Biochemist: What surface does the binder cover on this VOC domain-containing protein?

Structural biologist: A largely nonpolar patch of strands and proline-rich loops. All the structures and binding outcomes here are computed predictions, not measurements.

Biochemist: The target is: MTVTGPDFIALQVRDVEAAARFFEQHLGLRRAPASPPGAVVFATEPVPFAVRAPLPGVDLDSVERPGLGVALWFGTSDAQQLHDRLAAAGVGIVAEPTDSPFGRMFTFTGPEGYTITAHGG

The starting minibinder is: MSRRRRRRIAAVAERLADSYDPDDEEWRRELRAAVEEGGEDLLEVVAGALALRLLEERGIEPEDEGYLPAYVRAVRAFKRELREILQ

This is the structural model for those sequences.
């Protein structure tokens, strides 16, 4: 038997539609034509990405910052342009754009306070 | 996609999923005709409807931690199967 690595990522959020709109409108992700109840799946590569209602036992009200200790990196063709768009839209910027071995990169606050790093360009 | 088109695609997809029989030539013909009109969107919605039925049949519930990954894998598998039929 073989383990191939991470092959699916879902963020648990209180308002699925609002979170889905965030990723669709601000990051340009495309919703799959169909998603199951309580979730929105995006056709991202190489790993499918989704937002979904909290699982039983998950209390987001008791969590200050969900995903702490996990780095979520999203690729983009132009990190500077994405940053400028997000900042203009009032999205919280955690780390200003800088050049790196991974391209230009910056970090922002997504739905529920999940921290996301965008890089490329 | 318009609300009217989305609604029609969903209805067609539900019918195809309810009568799912990939070895039946009439069913195959119906699938091809539906995809001719609805394109890749129709194909994916059919796969989604089949995926939901498969998860229900296996007792996999939305509350299960593995629900979404199982759904995504099932959609991919059904899309591959449906594309084979469309050749």
């Amino acid at each position: 038997m073989t383990v191939t690595g991470p092959d699916f990522i879902a963020l648990q959020v209180r308002d699925v539609e609002a979170a889905a709109r965030f990723f669709e409108q601000h990051l340009g992700l495309r919703r799959a034509p169909a998603s199951p109840p309580g979730a929105v799946v995006f056709a991202t590569e190489p790993v499918p990405f989704a937002v979904r209602a909290p699982l039983p036992g998950v209390d987001l009200d008791s969590v200050e910052r969900p995903g702490l200790g996990v780095a979520l990196w999203f690729g983009t063709s132009d990190a500077q342009q994405l940053h400028d768009r997000l900042a203009a839209a009032g999205v919280g910027i955690v780390a200003e754009p800088t050049d790196s071995p991974f391209g230009r990169m910056f970090t922002f606050t997504g739905p529920e306070g999940y921290t996301i790093t965008a890089h490329g360009g | 996609m318009s609300r009217r088109r989305r609604r029609r695609i969903a209805a067609v997809a539900e019918r195809l999923a309810d009568s799912y029989d990939p070895d039946d030539e009439e069913w195959r013909r119906e699938l091809r005709a539906a995809v001719e009109e609805g394109g890749e969107d129709l194909l994916e919605v059919v796969a989604g409807a089949l995926a939901l039925r498969l998860l229900e049949e296996r007792g996999i519930e939305p509350e299960d931690e593995g629900y979404l990954p199982a759904y995504v894998r099932a959609v991919r598998a059904f899309k591959r199967e449906l594309r084979e039929i469309l050749q």

Round one makes E44M in binder helix 3 and R76V in helix 4. The original residues touch target P33 and P48, respectively. Does binding match, exceed or fall short of the start?

Structural biologist: It is predicted to fall far short, with no reliable docking. Either mutation could be responsible. The start remains our working design, replaced only when a variant beats it.

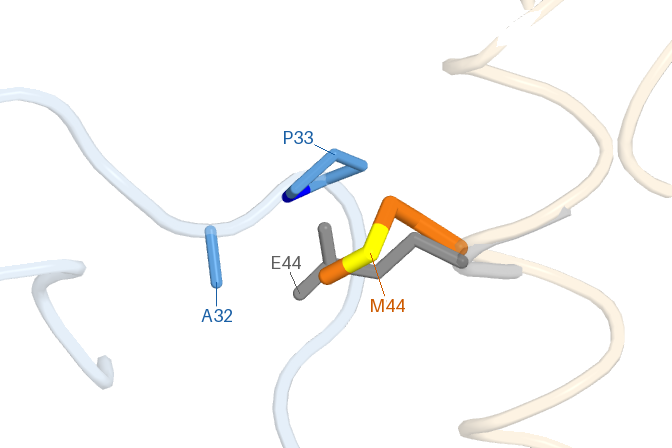
E44M is overlaid on the earlier pose near target A32 and P33, with the old side chain gray, the new orange and the target blue. Each close-up shows one of several predicted models, with close polar atoms joined by dashes; only those that persist from model to model count as bonds in the text.

Biochemist: In helix 4, Y71 hydrogen-bonds to the target's A34 backbone and touches S35 and P36. What would you anticipate from Y71W?

Structural biologist: Essentially no change in predicted binding. Tryptophan contacts those residues plus target V41, perhaps offsetting the lost hydrogen bond.

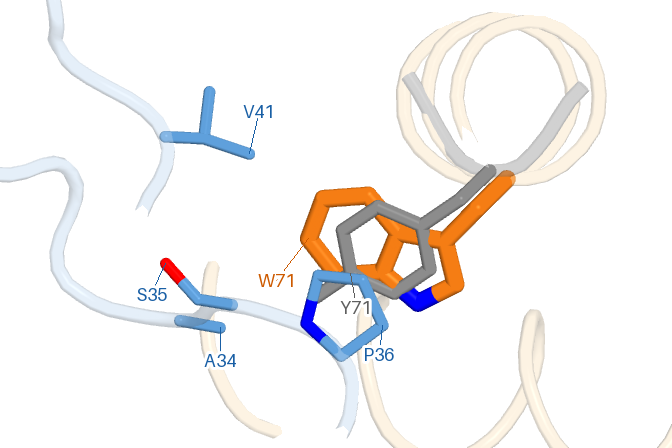
Y71W is shown with target A34, S35, P36 and V41.

Biochemist: Round three pairs Y71W with P62G, where a binder loop's backbone hydrogen-bonds to target R52. Does it bind less or more avidly?

Structural biologist: About equally, in the model. Glycine keeps that bond, which needs no side chain.

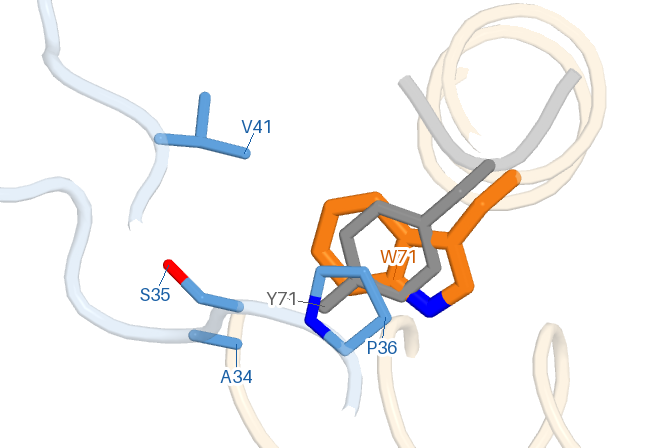
Y71W appears beside target A34, S35, P36 and V41.

Biochemist: L68, in helix 4, nestles against target F8, P36, A39 and R52. How does L68V compare in affinity?

Structural biologist: It is predicted to outperform the working design, so it is kept. Valine holds the same partners, while binder L52 and Y67 gain target P37. The shorter side chain may let the helix settle closer.

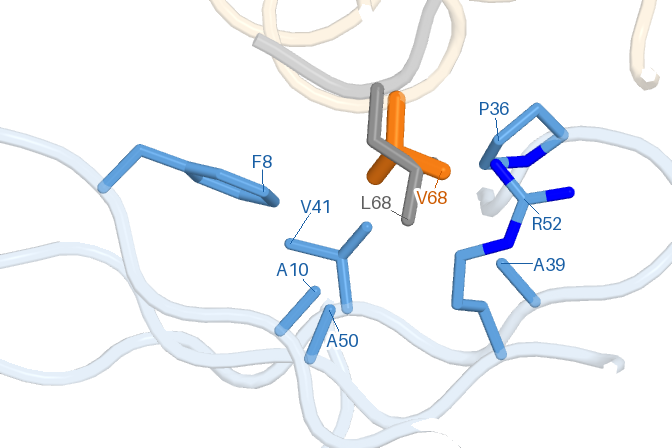
L68V is shown among target F8, P36, A39 and R52.

Biochemist: Binder D41 grazes target P33, and E44 rests against it. Which binds more tightly, D41E with E44K or the working design?

Structural biologist: The working design, by a wide predicted margin. The variant has no convincing placement, so contacts cannot explain why.

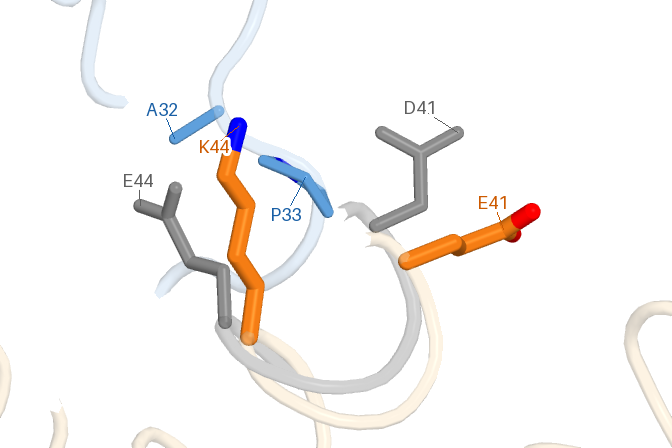
D41E and E44K appear near target A32 and P33.

Biochemist: Round six combines L52V, Y67F and V72F. Binder L52 and Y67 touch target P36 and P37, while V72 touches target V41 and P48. Is binding retained, raised or reduced?

Structural biologist: Sharply reduced, by prediction, with no dependable pose. Changing three packing residues together may spoil the fit.

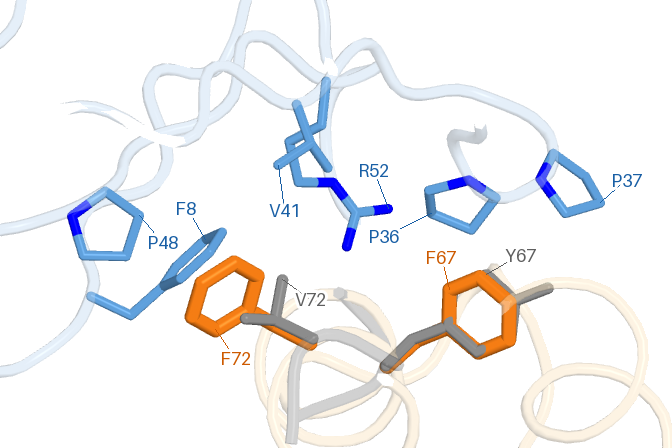
V72F and Y67F are shown with target F8, P36, P37, V41 and P48.

Biochemist: The binder's loop residue E65 touches target L55, and V68 meets target F8, P36, A39 and R52. What do you expect from E65K with V68I?

Structural biologist: A decline in modelled binding, and an uncertain pose. Isoleucine might crowd the site, but the charge reversal could also matter.

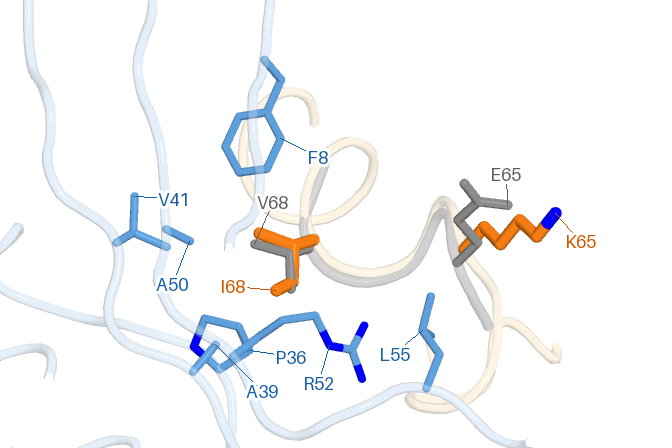
V68I and E65K appear with target F8, P36, A39, R52 and L55.

Biochemist: Binder E63 lies against target P56, and E65 against target L55. Does E63K with E65D bind less or more avidly?

Structural biologist: The prediction is about equal. Both contacts persist, suggesting that this loop tolerates some change in charge and side-chain length.

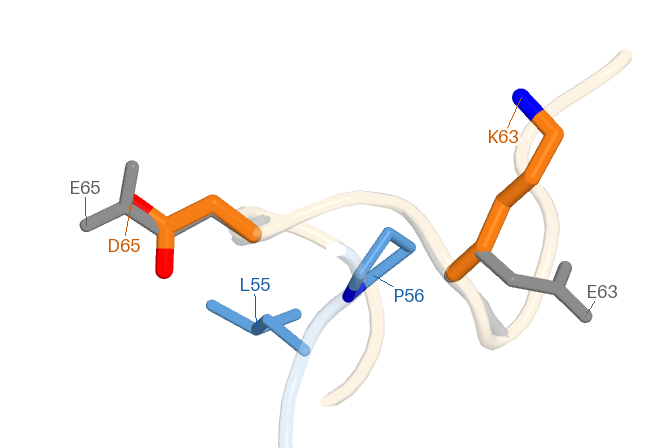
E63K and E65D are shown beside target L55 and P56.

Biochemist: Round nine makes E65W, P69M and Y71V, whose original residues touch target L55, F8 and A34 through P36, respectively. How does affinity compare?

Structural biologist: It is predicted to fall far below the working design's, without a trustworthy pose. Losing the ring at 71 is one possible cause.

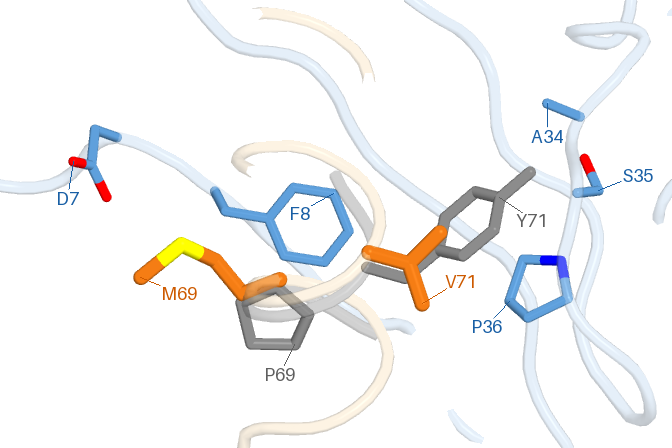
Y71V and P69M appear near target F8, A34, S35 and P36.

Biochemist: E44D shortens a contact with target P33, and V68L restores leucine against target F8, P36, A39 and R52. Which is tighter, this pair or the working design?

Structural biologist: The model favors the working design and cannot place the variant reliably. That fits the earlier preference for valine, though E44D may contribute.

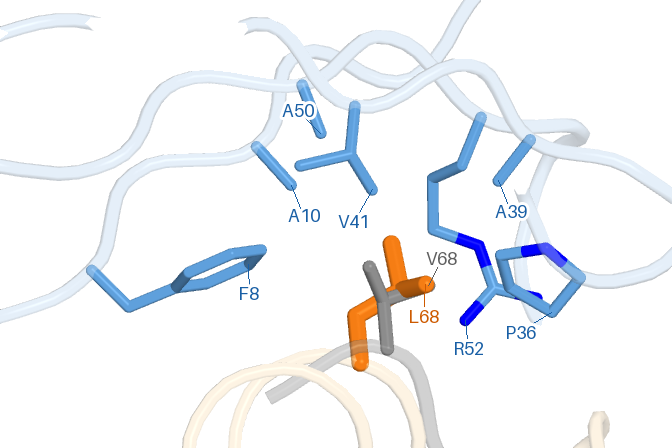
V68L is shown among target F8, P36, A39 and R52.

Biochemist: Binder V72 touches target V41 and P48. Does V72F alone match, exceed or fall short of the working design?

Structural biologist: Its predicted binding falls short. The ring adds target F8 and A43 to those partners, so the contacts don't explain the decline.

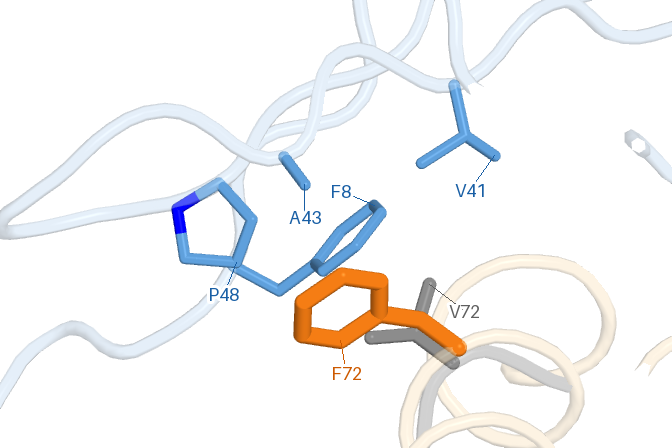
V72F appears with target F8, V41, A43 and P48.

Biochemist: Round twelve combines D41W, at the fringe of target P33, with Y71M, replacing the tyrosine along target A34 through P36. What would you anticipate?

Structural biologist: A large predicted decline, with no settled pose. Flexible methionine may substitute poorly for a flat ring, but its effect isn't isolated.

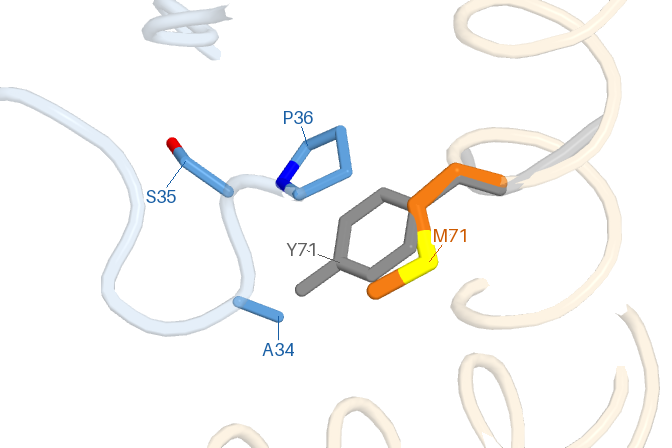
Y71M is shown beside target A34, S35 and P36.

Biochemist: Y71F removes only the hydroxyl that bonds to the target's A34 backbone. Is binding less or more avid?

Structural biologist: About equally avid, as modelled. Phenylalanine still covers target A34, S35 and P36, so the hydrogen bond seems dispensable.

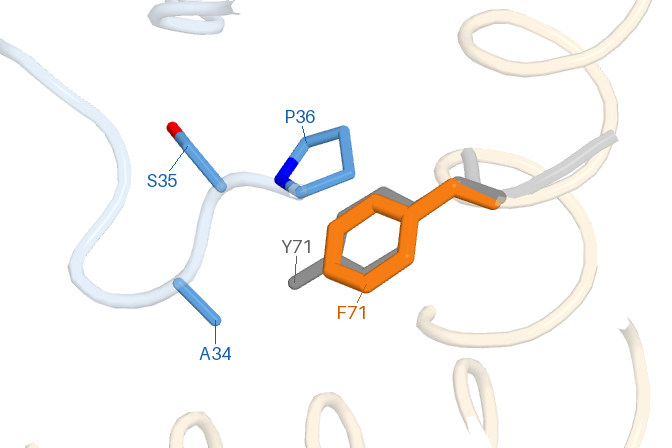
Y71F appears against target A34, S35 and P36.

Biochemist: Next come E37A, E44W and Y67F. Binder E37, in helix 2, has no steady partner, E44 touches target P33, and Y67 touches target P36 and P37. How does affinity compare?

Structural biologist: The variant is predicted to outperform the working design, and all three mutations carry forward. W44 spreads over target A32, P33, A34 and A43 and hydrogen-bonds to the A34 backbone. Binder F67 keeps its partners, A37 has none, and V72 loses target P48. The broad indole plausibly suits this nonpolar patch, though no variant tests it alone.

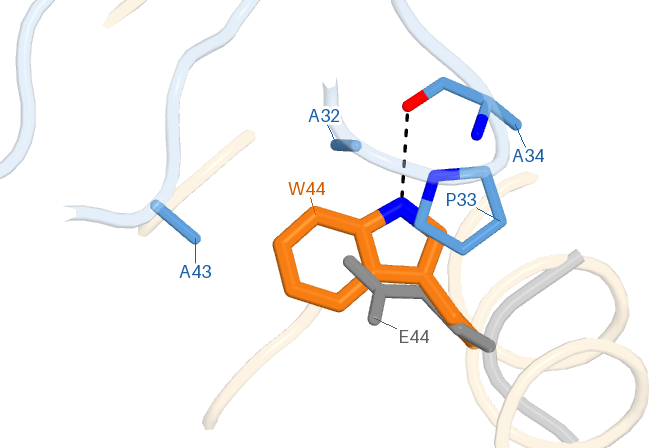
E44W is shown with target A32, P33, A34 and A43.

Biochemist: Y71L replaces the ring along target A34, S35 and P36. Which binds more tightly, this or the updated working design?

Structural biologist: The working design, by far, in the prediction. The variant finds no reliable pose, suggesting that this site needs a flat aromatic face as well as hydrophobicity.

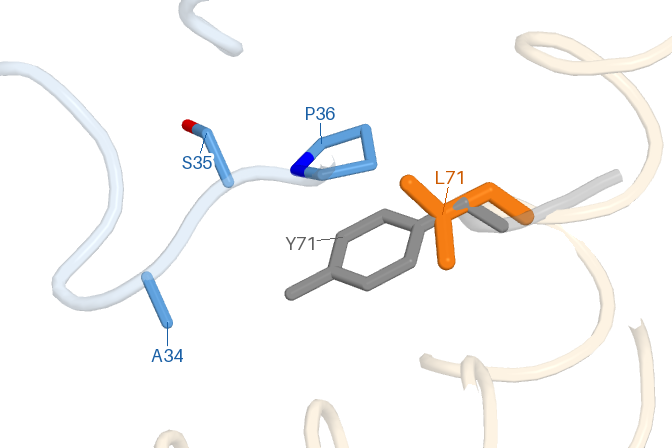
Y71L is overlaid on the earlier pose beside target A34, S35 and P36.

Biochemist: Round sixteen pairs Y71W with V72F. Here Y71 lies along target A34 through P36, and V72 touches target F8 and V41. Is binding retained, raised or reduced?

Structural biologist: Raised, by prediction, so both are kept. W71 gives up the hydrogen bond but reaches target V41, and F72 adds target A43 and P48. Meanwhile, binder W44 loses target A34, and binder V45 loses target P33. Neither mutation helps alone in earlier designs, so the rings may support each other or depend on the intervening changes.

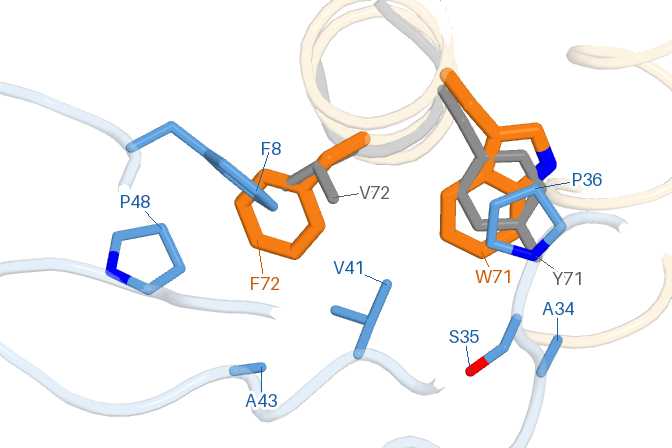
Y71W and V72F appear with target F8, A34, S35, P36, V41, A43 and P48.

Biochemist: Which design is best overall?

Structural biologist: The one carrying E37A, E44W, Y67F, L68V, Y71W and V72F. It has a confidently modelled interface and is predicted to bind far better than the start.

Its sequence is: MSRRRRRRIAAVAERLADSYDPDDEEWRRELRAAVEAGGEDLLWVVAGALALRLLEERGIEPEDEGFVPAWFRAVRAFKRELREILQ

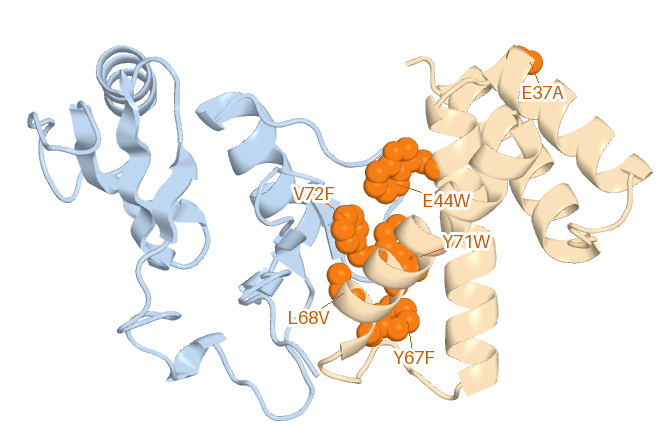
The whole complex shows the target in pale blue and the binder in pale orange, with mutated side chains as orange spheres.

Biochemist: So what does this target want from a binder?

Structural biologist: The predictions favor a nonpolar face centered on binder helix 4. Position 68 suits a compact valine against target F8, P36, A39 and R52. Position 71 needs an aromatic ring along target A34 through P36, and a ring at 67 covers target P36 and P37. Phenylalanine at 72 is favored only in the design that also has W71.

On helix 3, the best designs put tryptophan at 44 over target P33. The binder loop from 62 to 65 offers backbone hydrogen bonds to target R52 and accepts some side-chain variation.

The predictions argue against aliphatic residues at 71, against leucine at 68, and against assuming that extra contacts mean tighter binding.